User: The target is the helix-turn-helix type 11 domain-containing protein from Enterococcus italicus.

Target sequence: MQELTIIEQSVLELIPRGGAVKRSASEIASLVGLERRDIQAVVNRLVKKGVPIVAKRDGRYIERGYYIATTEEERTKGLISLKRQQKDTEERIKLVEHADLKNWENNLKRAVSE

Starting antibody Fv: VH: DVQLQESGPSLVKPSQTLSLTCSVTGDSITSTVWSWIRKFPGNRLEYMGYVFPSGSISYNPSLKSRISITRDTSKNQYYLDLNSVTTEDTATYYCANVFFGYWGQGTLVTVSA VL: DIVLTQSPATLSVTPGNSVSLSCRASQSVGGYLHWYQQKSHESPRLLIKAATKLGSGIPSRFSGSGSGTDFTLSINSVETEDFGMYFCQQIYGNPVTFGGGTKLEIK

Predicted complex (target, then binder):
């Protein structure tokens, strides 16, 4: 493990191993006396240091939170939402890149008339 | 409310081991990070080590060869052992949670022949 | 280790006047800095949490500001019970470190 700040080490110790139990950024923040935004920043730094932290961000409130993936299945499952978001972002970029800068407004008016 | 209380001897002879207990009430010692800190004559404060929720320990490198921190979760206590003390280890010893700023009352330990 | 330098070392003030105490870090600690008051024979008392948040039960004449490397504790209209030592503490780096302190004394 790379050298960690005291905040990073404390947050890492509070993130459950495996996907059966998850802990939210707000929950971790309350345990170390920090803000939710601080925990999100720390999690980003831990991921950059190679910690396989994944998050469940959908579903019921109690099911949301961070966990450390311990198997390939957990890693893949924890990344589903993020990969979908990546794909949507790539599609949006392509649409804007290929938009008709000269005629987009006229094309839109024509489509509405039809 | 969270309260911390240090206990142990106030006088230790050189070369002996300084042993202290921190008793925590109002919170579990497994819910967050707890520490030992000492204040030397002249008001210099020094972090000594942390105990993390998992039971993992991090020590100040300057003390690493002679410090031990342990805990007993059933008593909600954690402990400090400092080996091979010298008169330069004379200080007020505090247990503390550094994130919330909770400190015990402190216990003065004098190292003298 | 992250070094915290407090200035001035001693600050003499007449009750009723306002003061500012400085804490400078050798590298950025973000907002992760506490301010404590410590009177003789007492444990440190948390005044300001995370650079700007007033501690529980602390009078509103105390305030904190700053982020990164430069931090300030301000006391508006100093009272006689405010005299004593003031320490900053960073909780970002490993190890946690403390400033050398500022003694606030009556002028």
């Amino acid at each position: 493990m790379q050298e960690l700040t005291i905040i990073e080490q404390s947050v890492l110790e509070l993130i459950p191993r495996g996907g059966a139990v998850k802990r939210s950024a707000s929950e971790i923040a309350s345990l170390v006396g920090l803000e939710r935004r601080d925990i999100q920043a720390v999690v980003n730094r831990l991921v950059k240091k190679g910690v396989p932290i994944v998050a469940k961000r959908d579903g019921r409130y109690i099911e949301r939170g961070y966990y450390i993936a311990t198997t390939e299945e957990e890693r893949t499952k924890g990344l589903i939402s993020l990969k979908r978001q990546q794909k949507d972002t790539e599609e949006r970029i392509k649409l804007v890149e290929h938009a008709d800068l000269k005629n987009w407004e006229n094309n839109l008016k024509r489509a509405v008339s039809e | 409310d969270v309260q911390l209380q240090e206990s142990g001897p106030s006088l230790v002879k050189p070369s002996q081991t300084l042993s202290l207990t921190c008793s925590v009430t109002g919170d579990s010692i497994t819910s967050t990070v707890w520490s030992w800190i000492r204040k030397f004559p002249g008001n210099r404060l020094e972090y000594m080590g942390y105990v993390f929720p998992s039971g993992s320990i991090s020590y100040n490198p300057s003390l690493k060869s002679r410090i031990s921190i342990t805990r007993d979760t059933s008593k909600n206590q954690y402990y400090l052992d400092l080996n091979s003390v010298t008169t330069e280890d004379t200080a007020t010893y505090y247990c503390a949670n550094v994130f919330f700023g909770y400190w015990g009352q402190g216990t003065l330990v004098t190292v003298s022949a | 280790d992250i070094v915290l330098t407090q200035s001035p070392a001693t600050l003499s003030v007449t009750p009723g006047n306002s003061v500012s105490l400085s804490c400078r870090a050798s590298q950025s600690v973000g907002g992760y800095l506490h301010w404590y008051q410590q009177k003789s024979h007492e444990s440190p008392r948390l005044l300001i949490k995370a650079a700007t948040k007033l501690g529980s039960g602390i009078p509103s004449r105390f305030s904190g500001s700053g982020s990164g490397t430069d931090f300030t504790l301000s006391i508006n209209s100093v009272e006689t019970e405010d005299f004593g030592m003031y320490f900053c503490q960073q909780i970002y780096g490993n190890p946690v470190t403390f400033g050398g302190g500022t003694k606030l004394e009556i002028k």

Expert: All structures and binding effects discussed here come from computation, not from measurement.

User: Numbering each chain sequentially, with antibody residues marked HC (heavy) or LC (light), what does LC Tyr92 to Pro do?

Expert: LC Tyr92, in CDR-L3, rests against target Thr5 and shares a backbone hydrogen bond with target Ile6. The mutation is expected to reduce affinity, and no reliable bound arrangement emerges. Proline restricts the backbone and lacks an amide hydrogen, so it may distort the loop.

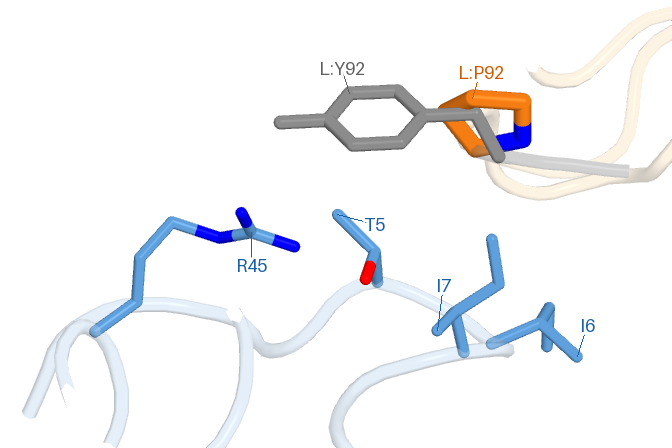
LC Tyr92 to Pro near target Thr5 and Ile6, with the old side chain gray, the new one orange and target residues blue. These views use one predicted model apiece and draw its polar contacts as dashes; some don't hold up in repeat predictions, and the text doesn't count them.

User: What about HC Ser31 to Trp, HC Phe99 to Val and LC Tyr92 to Thr?

Expert: HC Ser31 grazes target Leu14 and Leu31, HC Phe99 in CDR-H3 covers target Ile7, Ser10 and Val32, and LC Tyr92 meets target Thr5 and Ile6. Predicted binding is greatly reduced. The complex is too uncertain for contacts to explain the loss.

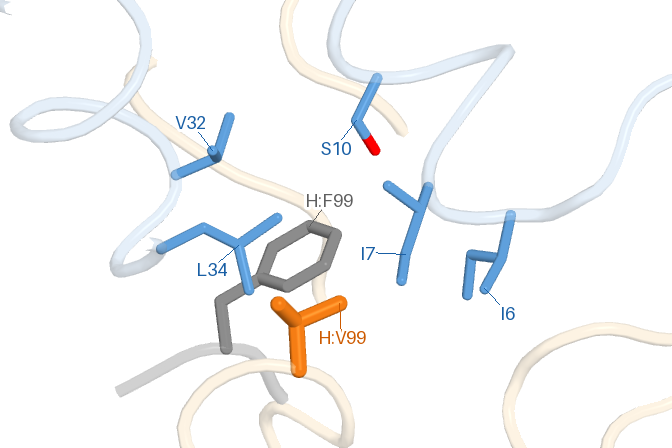
HC Phe99 to Val beside target Ile7, Ser10 and Val32.

User: And HC Thr32 to Ala, HC Phe52 to Tyr and HC Phe100 to Tyr?

Expert: HC Thr32 hydrogen-bonds to the target's Leu31 backbone. HC Phe52 lies along target Ile6, Gln9, Ser10 and Glu13, and HC Phe100 against target Leu31, Val32 and Gly33. This variant underperforms in silico. HC Ala32 loses the hydrogen bond, and HC Tyr52 keeps only target Ser10 and Glu13. These losses probably outweigh a new bond from HC Tyr100 to the target's Ser30 backbone.

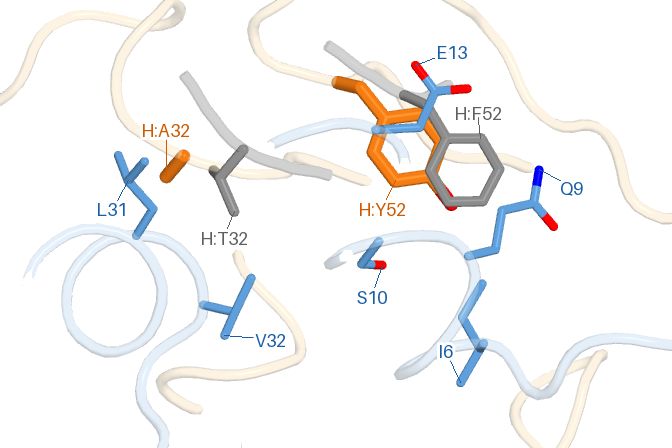
HC Phe52 to Tyr and HC Thr32 to Ala, with target Ile6, Ser10, Glu13 and Leu31.

User: How do HC Tyr50 to Asn, LC Tyr32 to Leu and LC Tyr92 to Arg fare?

Expert: HC Tyr50 touches target Ile6, and LC Tyr92 target Thr5 and Ile6. LC Tyr32 contacts target Ile7, Leu34 and Asp38, hydrogen-bonding to the last. The set is expected to reduce affinity sharply, leaving the start as the running best. There is no dependable model of the complex, though losing so much aromatic surface is a plausible cause.

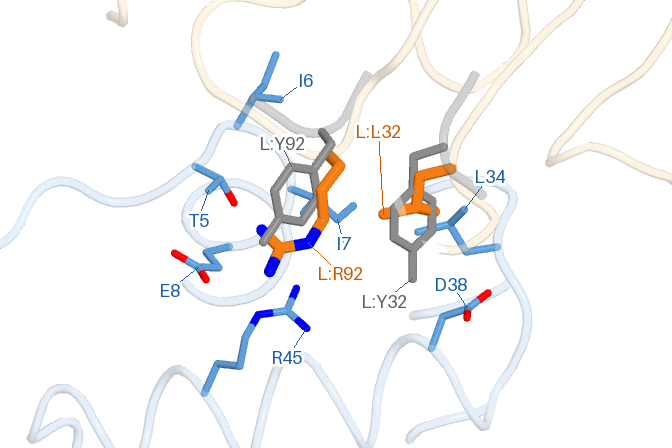
LC Tyr92 to Arg and LC Tyr32 to Leu, with target Thr5, Ile7, Leu34 and Asp38.

User: What happens with HC Ser54 to Phe?

Expert: This CDR-H2 serine hydrogen-bonds to target Glu13. Predicted binding is essentially unchanged. The ring lies against target Glu13 and Arg17, while its backbone and HC Ser56 both bond to that glutamate, apparently making up for the lost hydroxyl. The mutation is not kept.

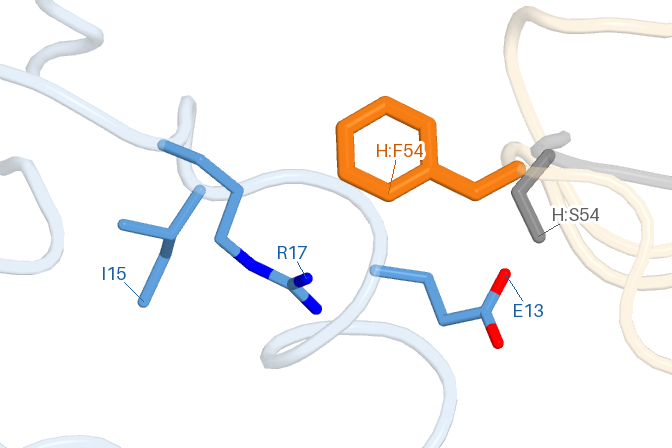
HC Ser54 to Phe beside target Glu13 and Arg17.

User: And LC Ile91 to Phe?

Expert: LC Ile91 only brushes target Ile6 and Ile7. The mutation is expected to enhance affinity, and this becomes the running best. The ring reaches target Leu34, HC Phe99 gains contact with target Ile6, and LC Asn94 hydrogen-bonds to target Gln9. The larger side chain likely fills hydrophobic space that isoleucine leaves open.

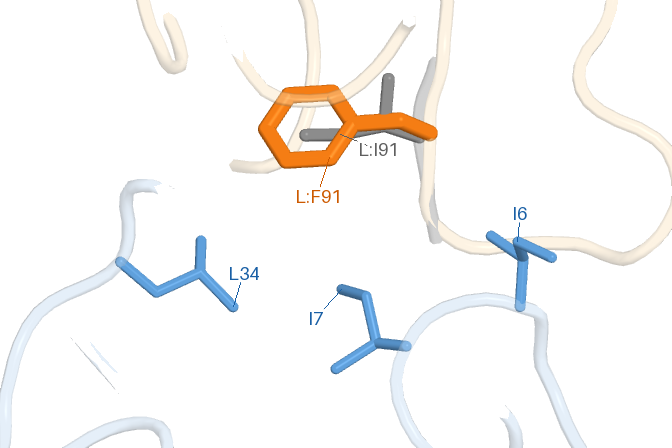
LC Ile91 to Phe among target Ile6, Ile7 and Leu34.

User: What does HC Ser31 to Asn do on that background?

Expert: The serine sits at the fringe of target Leu14 and Leu31. Predicted binding is about the same, so the running best stands. Asparagine settles against target Leu31, but a polar group on a leucine probably adds little.

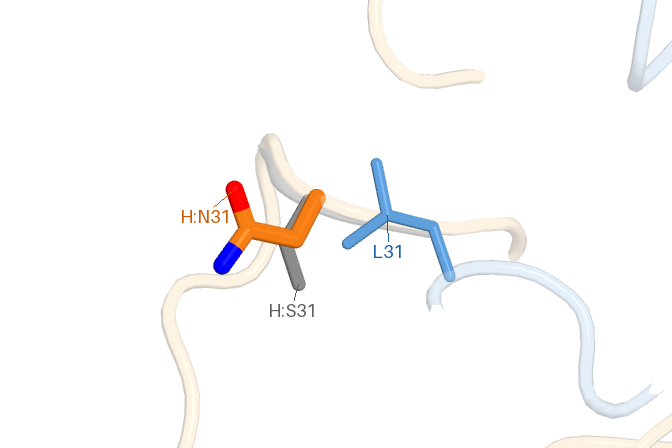
HC Ser31 to Asn next to target Leu31.

User: How about LC Gly93 to Lys?

Expert: The glycine has only glancing contact with target Ile6. Predicted binding is strongly reduced. Lysine hardly engages target Thr5 and Ile6, while LC Tyr32 loses target Asp38 and LC Asn94 loses target Thr5. This suggests that CDR-L3 needs glycine's small size or flexibility to seat the surrounding residues.

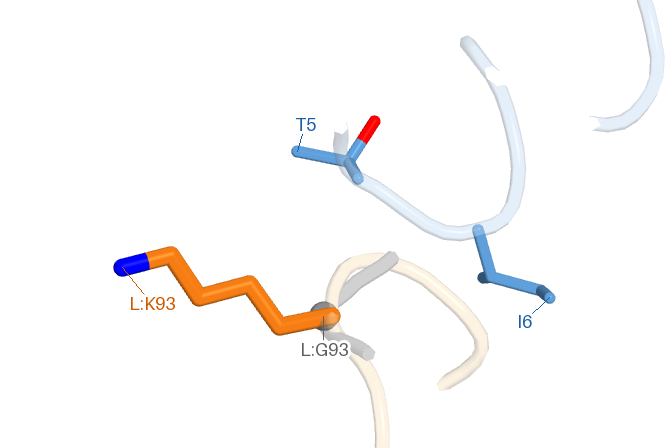
LC Gly93 to Lys near target Thr5 and Ile6.

User: What comes of HC Phe99 to Leu, LC Phe91 to Ile and LC Tyr92 to Gln?

Expert: HC Phe99 spans target Ile6, Ile7, Ser10 and Val32, LC Phe91 meets target Leu34, and LC Tyr92 holds target Thr5 and Ile6. The combination underperforms in silico. HC Leu99 retains only target Val32, LC Ile91 touches target Ile7 instead of Leu34, and LC Gln92 skims target Thr5. Thinner hydrophobic packing is the likely cost.

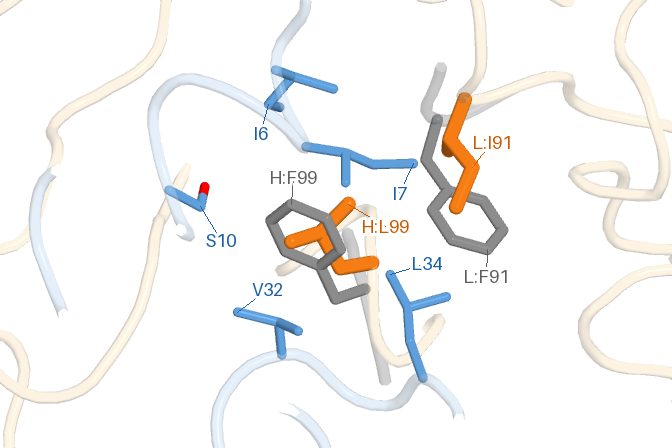
HC Phe99 to Leu and LC Phe91 to Ile, with target Ile7, Val32 and Leu34.

User: And LC Gly30 to Asp?

Expert: This CDR-L1 glycine makes no lasting contact with the target. Predicted binding is effectively unchanged, and the mutation is dropped. Aspartate finds no steady partner either, presumably because it lies outside the interface.

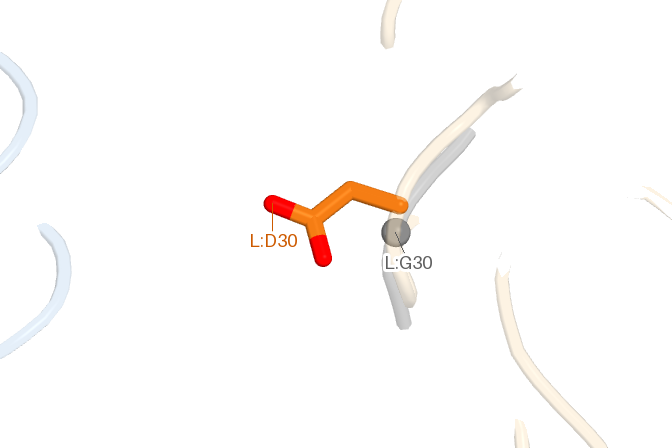
LC Gly30 to Asp, with no target residue near enough to draw.

User: What about HC Thr32 to Val, HC Phe100 to Met and LC Tyr32 to His?

Expert: HC Thr32 bonds to the target's Leu31 backbone, HC Phe100 covers target Leu31 through Gly33, and LC Tyr32 engages target Ile7, Leu34 and Asp38. The variant underperforms by a wide margin in silico. HC Val32 still touches target Leu31 but has no hydroxyl to bond with, HC Met100 loses that leucine, and LC His32 loses target Asp38. The missing hydrogen bonds may matter, though no mutation is isolated.

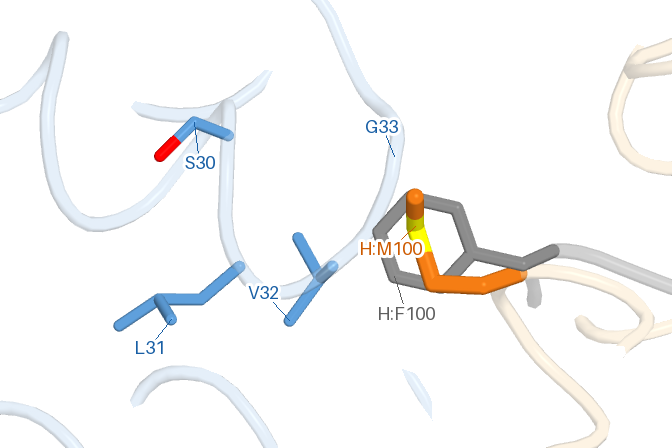
HC Phe100 to Met beside target Leu31, Val32 and Gly33.

User: How does a trial of HC Ser31 to Asn, HC Phe99 to Leu and LC Phe91 to Ile go?

Expert: HC Ser31 grazes target Leu14 and Leu31, HC Phe99 contacts target Ile6, Ile7, Ser10 and Val32, and LC Phe91 meets target Leu34. Predicted binding is reduced. HC Asn31 rests on target Leu31, but HC Leu99 keeps only target Val32, LC Ile91 trades target Leu34 for Ile7, and LC Tyr92 disengages. Undoing the earlier gain from LC Phe91 could be explanation enough, so the leucine's share is unclear.

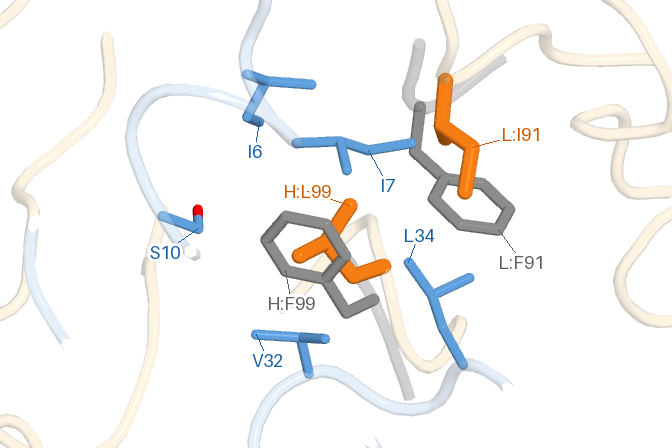
HC Phe99 to Leu and LC Phe91 to Ile amid target Ile6, Ile7, Val32 and Leu34.

User: And HC Phe100 to Trp, LC Tyr92 to Ile and LC Val96 to Asn?

Expert: HC Phe100 lies over target Leu31 through Gly33, LC Tyr92 meets target Thr5 and Ile6, and LC Val96 brushes target Ile6. These mutations are expected to reduce affinity greatly. HC Trp100 bonds to the target's Leu31 backbone and LC Ile92 touches target Thr5 and Ile7, but the backbone bond to target Ile6 disappears and LC Asn94 loses target Thr5 and Gln9. A disturbed CDR-L3 may be responsible.

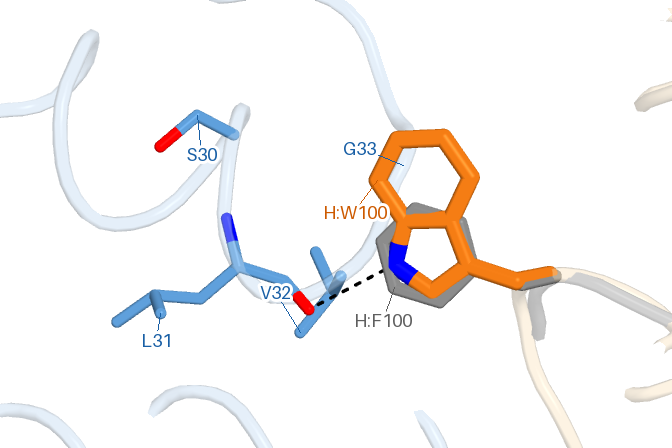
HC Phe100 to Trp near target Leu31, Val32 and Gly33.

User: What of HC Pro53 to Tyr, HC Ser54 to Thr and HC Phe99 to Asp?

Expert: HC Pro53 leans on target Leu14, HC Ser54 bonds to target Glu13, and HC Phe99 sits among target Ile6, Ile7, Ser10 and Val32. Predicted binding is severely reduced, and the antibody cannot be placed with confidence. Burying a charge among hydrophobic residues is probably costly, although the CDR-H2 mutations may contribute.

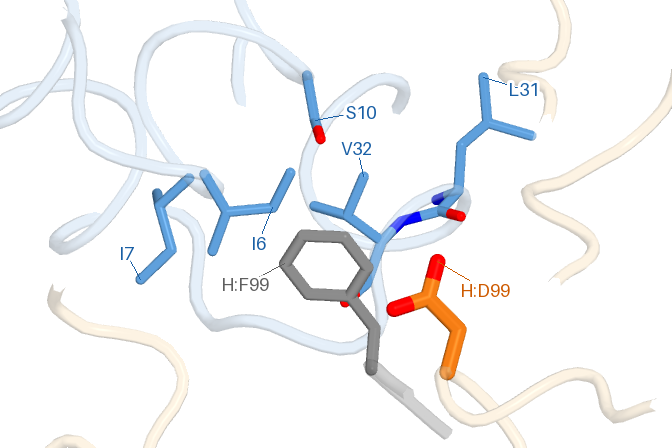
HC Phe99 to Asp, laid onto the earlier design's pose, with target Ile6, Ile7, Ser10 and Val32.

User: What about HC Ser31 to Asn, HC Tyr50 to Asp and HC Ser54 to Gly?

Expert: HC Ser31 skims target Leu14 and Leu31, HC Tyr50 contacts target Ile6, and HC Ser54 bonds to target Glu13. This variant outperforms the running best in silico and replaces it. HC Asn31 meets target Leu31, the HC Gly54 backbone and HC Ser56 bond to target Glu13, and HC Pro53 gains target Ser10. HC Asp50 scarcely reaches target Ile6, and LC Tyr92 and LC Asn94 lose their hydrogen bonds. Glycine may let CDR-H2 fit the helix more closely, but the credit belongs to the set.

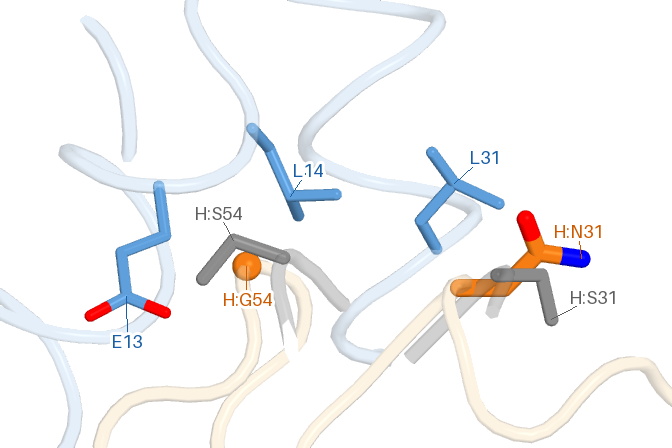
HC Ser31 to Asn and HC Ser54 to Gly, with target Glu13, Leu14 and Leu31.

User: And HC Ser58 to Ala, HC Phe99 to Leu and HC Phe100 to Lys?

Expert: HC Ser58 has no stable target contact. HC Phe99 touches target Ile6, Ile7, Ser10 and Val32, and HC Phe100 target Leu31 through Gly33. Predicted binding is improved, and all three are kept. HC Lys100 preserves the ring's contacts and adds hydrogen bonds to the target's Ser30 and Leu31 backbone. HC Leu99 holds target Ile6 and Val32, HC Ala58 stays clear, and LC Asn94 bonds to the target's Leu4 backbone. Lysine plausibly suits the exposed carbonyls at this helix end, though its effect is not isolated.

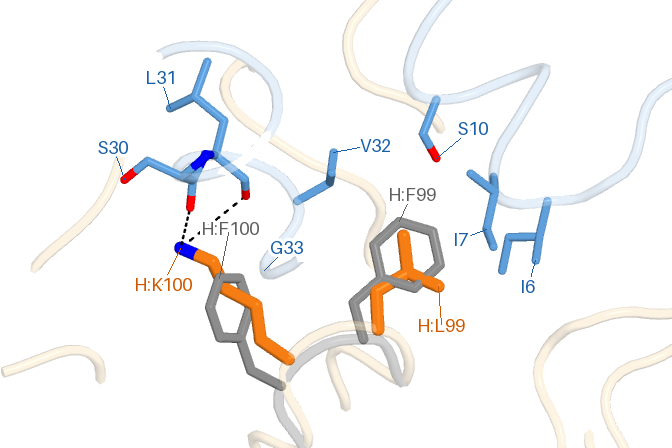
HC Phe100 to Lys and HC Phe99 to Leu, with target Ile6, Ser30, Leu31 and Val32.

User: Which design is best overall?

Expert: That last one, whose predicted binding is greatly improved over the start. It carries HC Asn31, HC Asp50, HC Gly54, HC Ala58, HC Leu99, HC Lys100 and LC Phe91.

Its sequence: VH: DVQLQESGPSLVKPSQTLSLTCSVTGDSITNTVWSWIRKFPGNRLEYMGDVFPGGSIAYNPSLKSRISITRDTSKNQYYLDLNSVTTEDTATYYCANVLKGYWGQGTLVTVSA VL: DIVLTQSPATLSVTPGNSVSLSCRASQSVGGYLHWYQQKSHESPRLLIKAATKLGSGIPSRFSGSGSGTDFTLSINSVETEDFGMYFCQQFYGNPVTFGGGTKLEIK

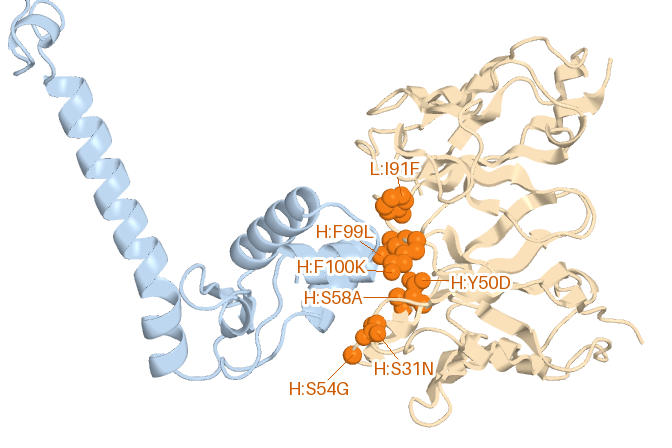
The whole final complex, with the target pale blue, the binder pale orange and side chains that differ from the start as orange spheres.

User: What does this target want from a binder?

Expert: The predictions favor hydrophobic cover for target Ile6, Ile7, Val32 and Leu34. That comes from LC Phe91, the only gain traced to a single mutation, along with HC Phe52 and either phenylalanine or, in the final setting, leucine at HC 99.

Around that patch they favor well-placed polar groups: HC Thr32 and HC Lys100 for the target backbone around Leu31, HC Ser56 and the CDR-H2 backbone for target Glu13, LC Tyr32 for target Asp38, and LC Asn94 for target Glu3 and Leu4. LC Lys53 adds a salt bridge to target Glu35.

They disfavor lysine at LC 93 and proline at LC 92. Every variant replacing LC Tyr92 underperforms in silico, even though that residue is not among the final contacts. On the weaker evidence of combined mutations, they also argue against valine or aspartate at HC 99 and against removing the hydroxyl of HC Thr32 or LC Tyr32.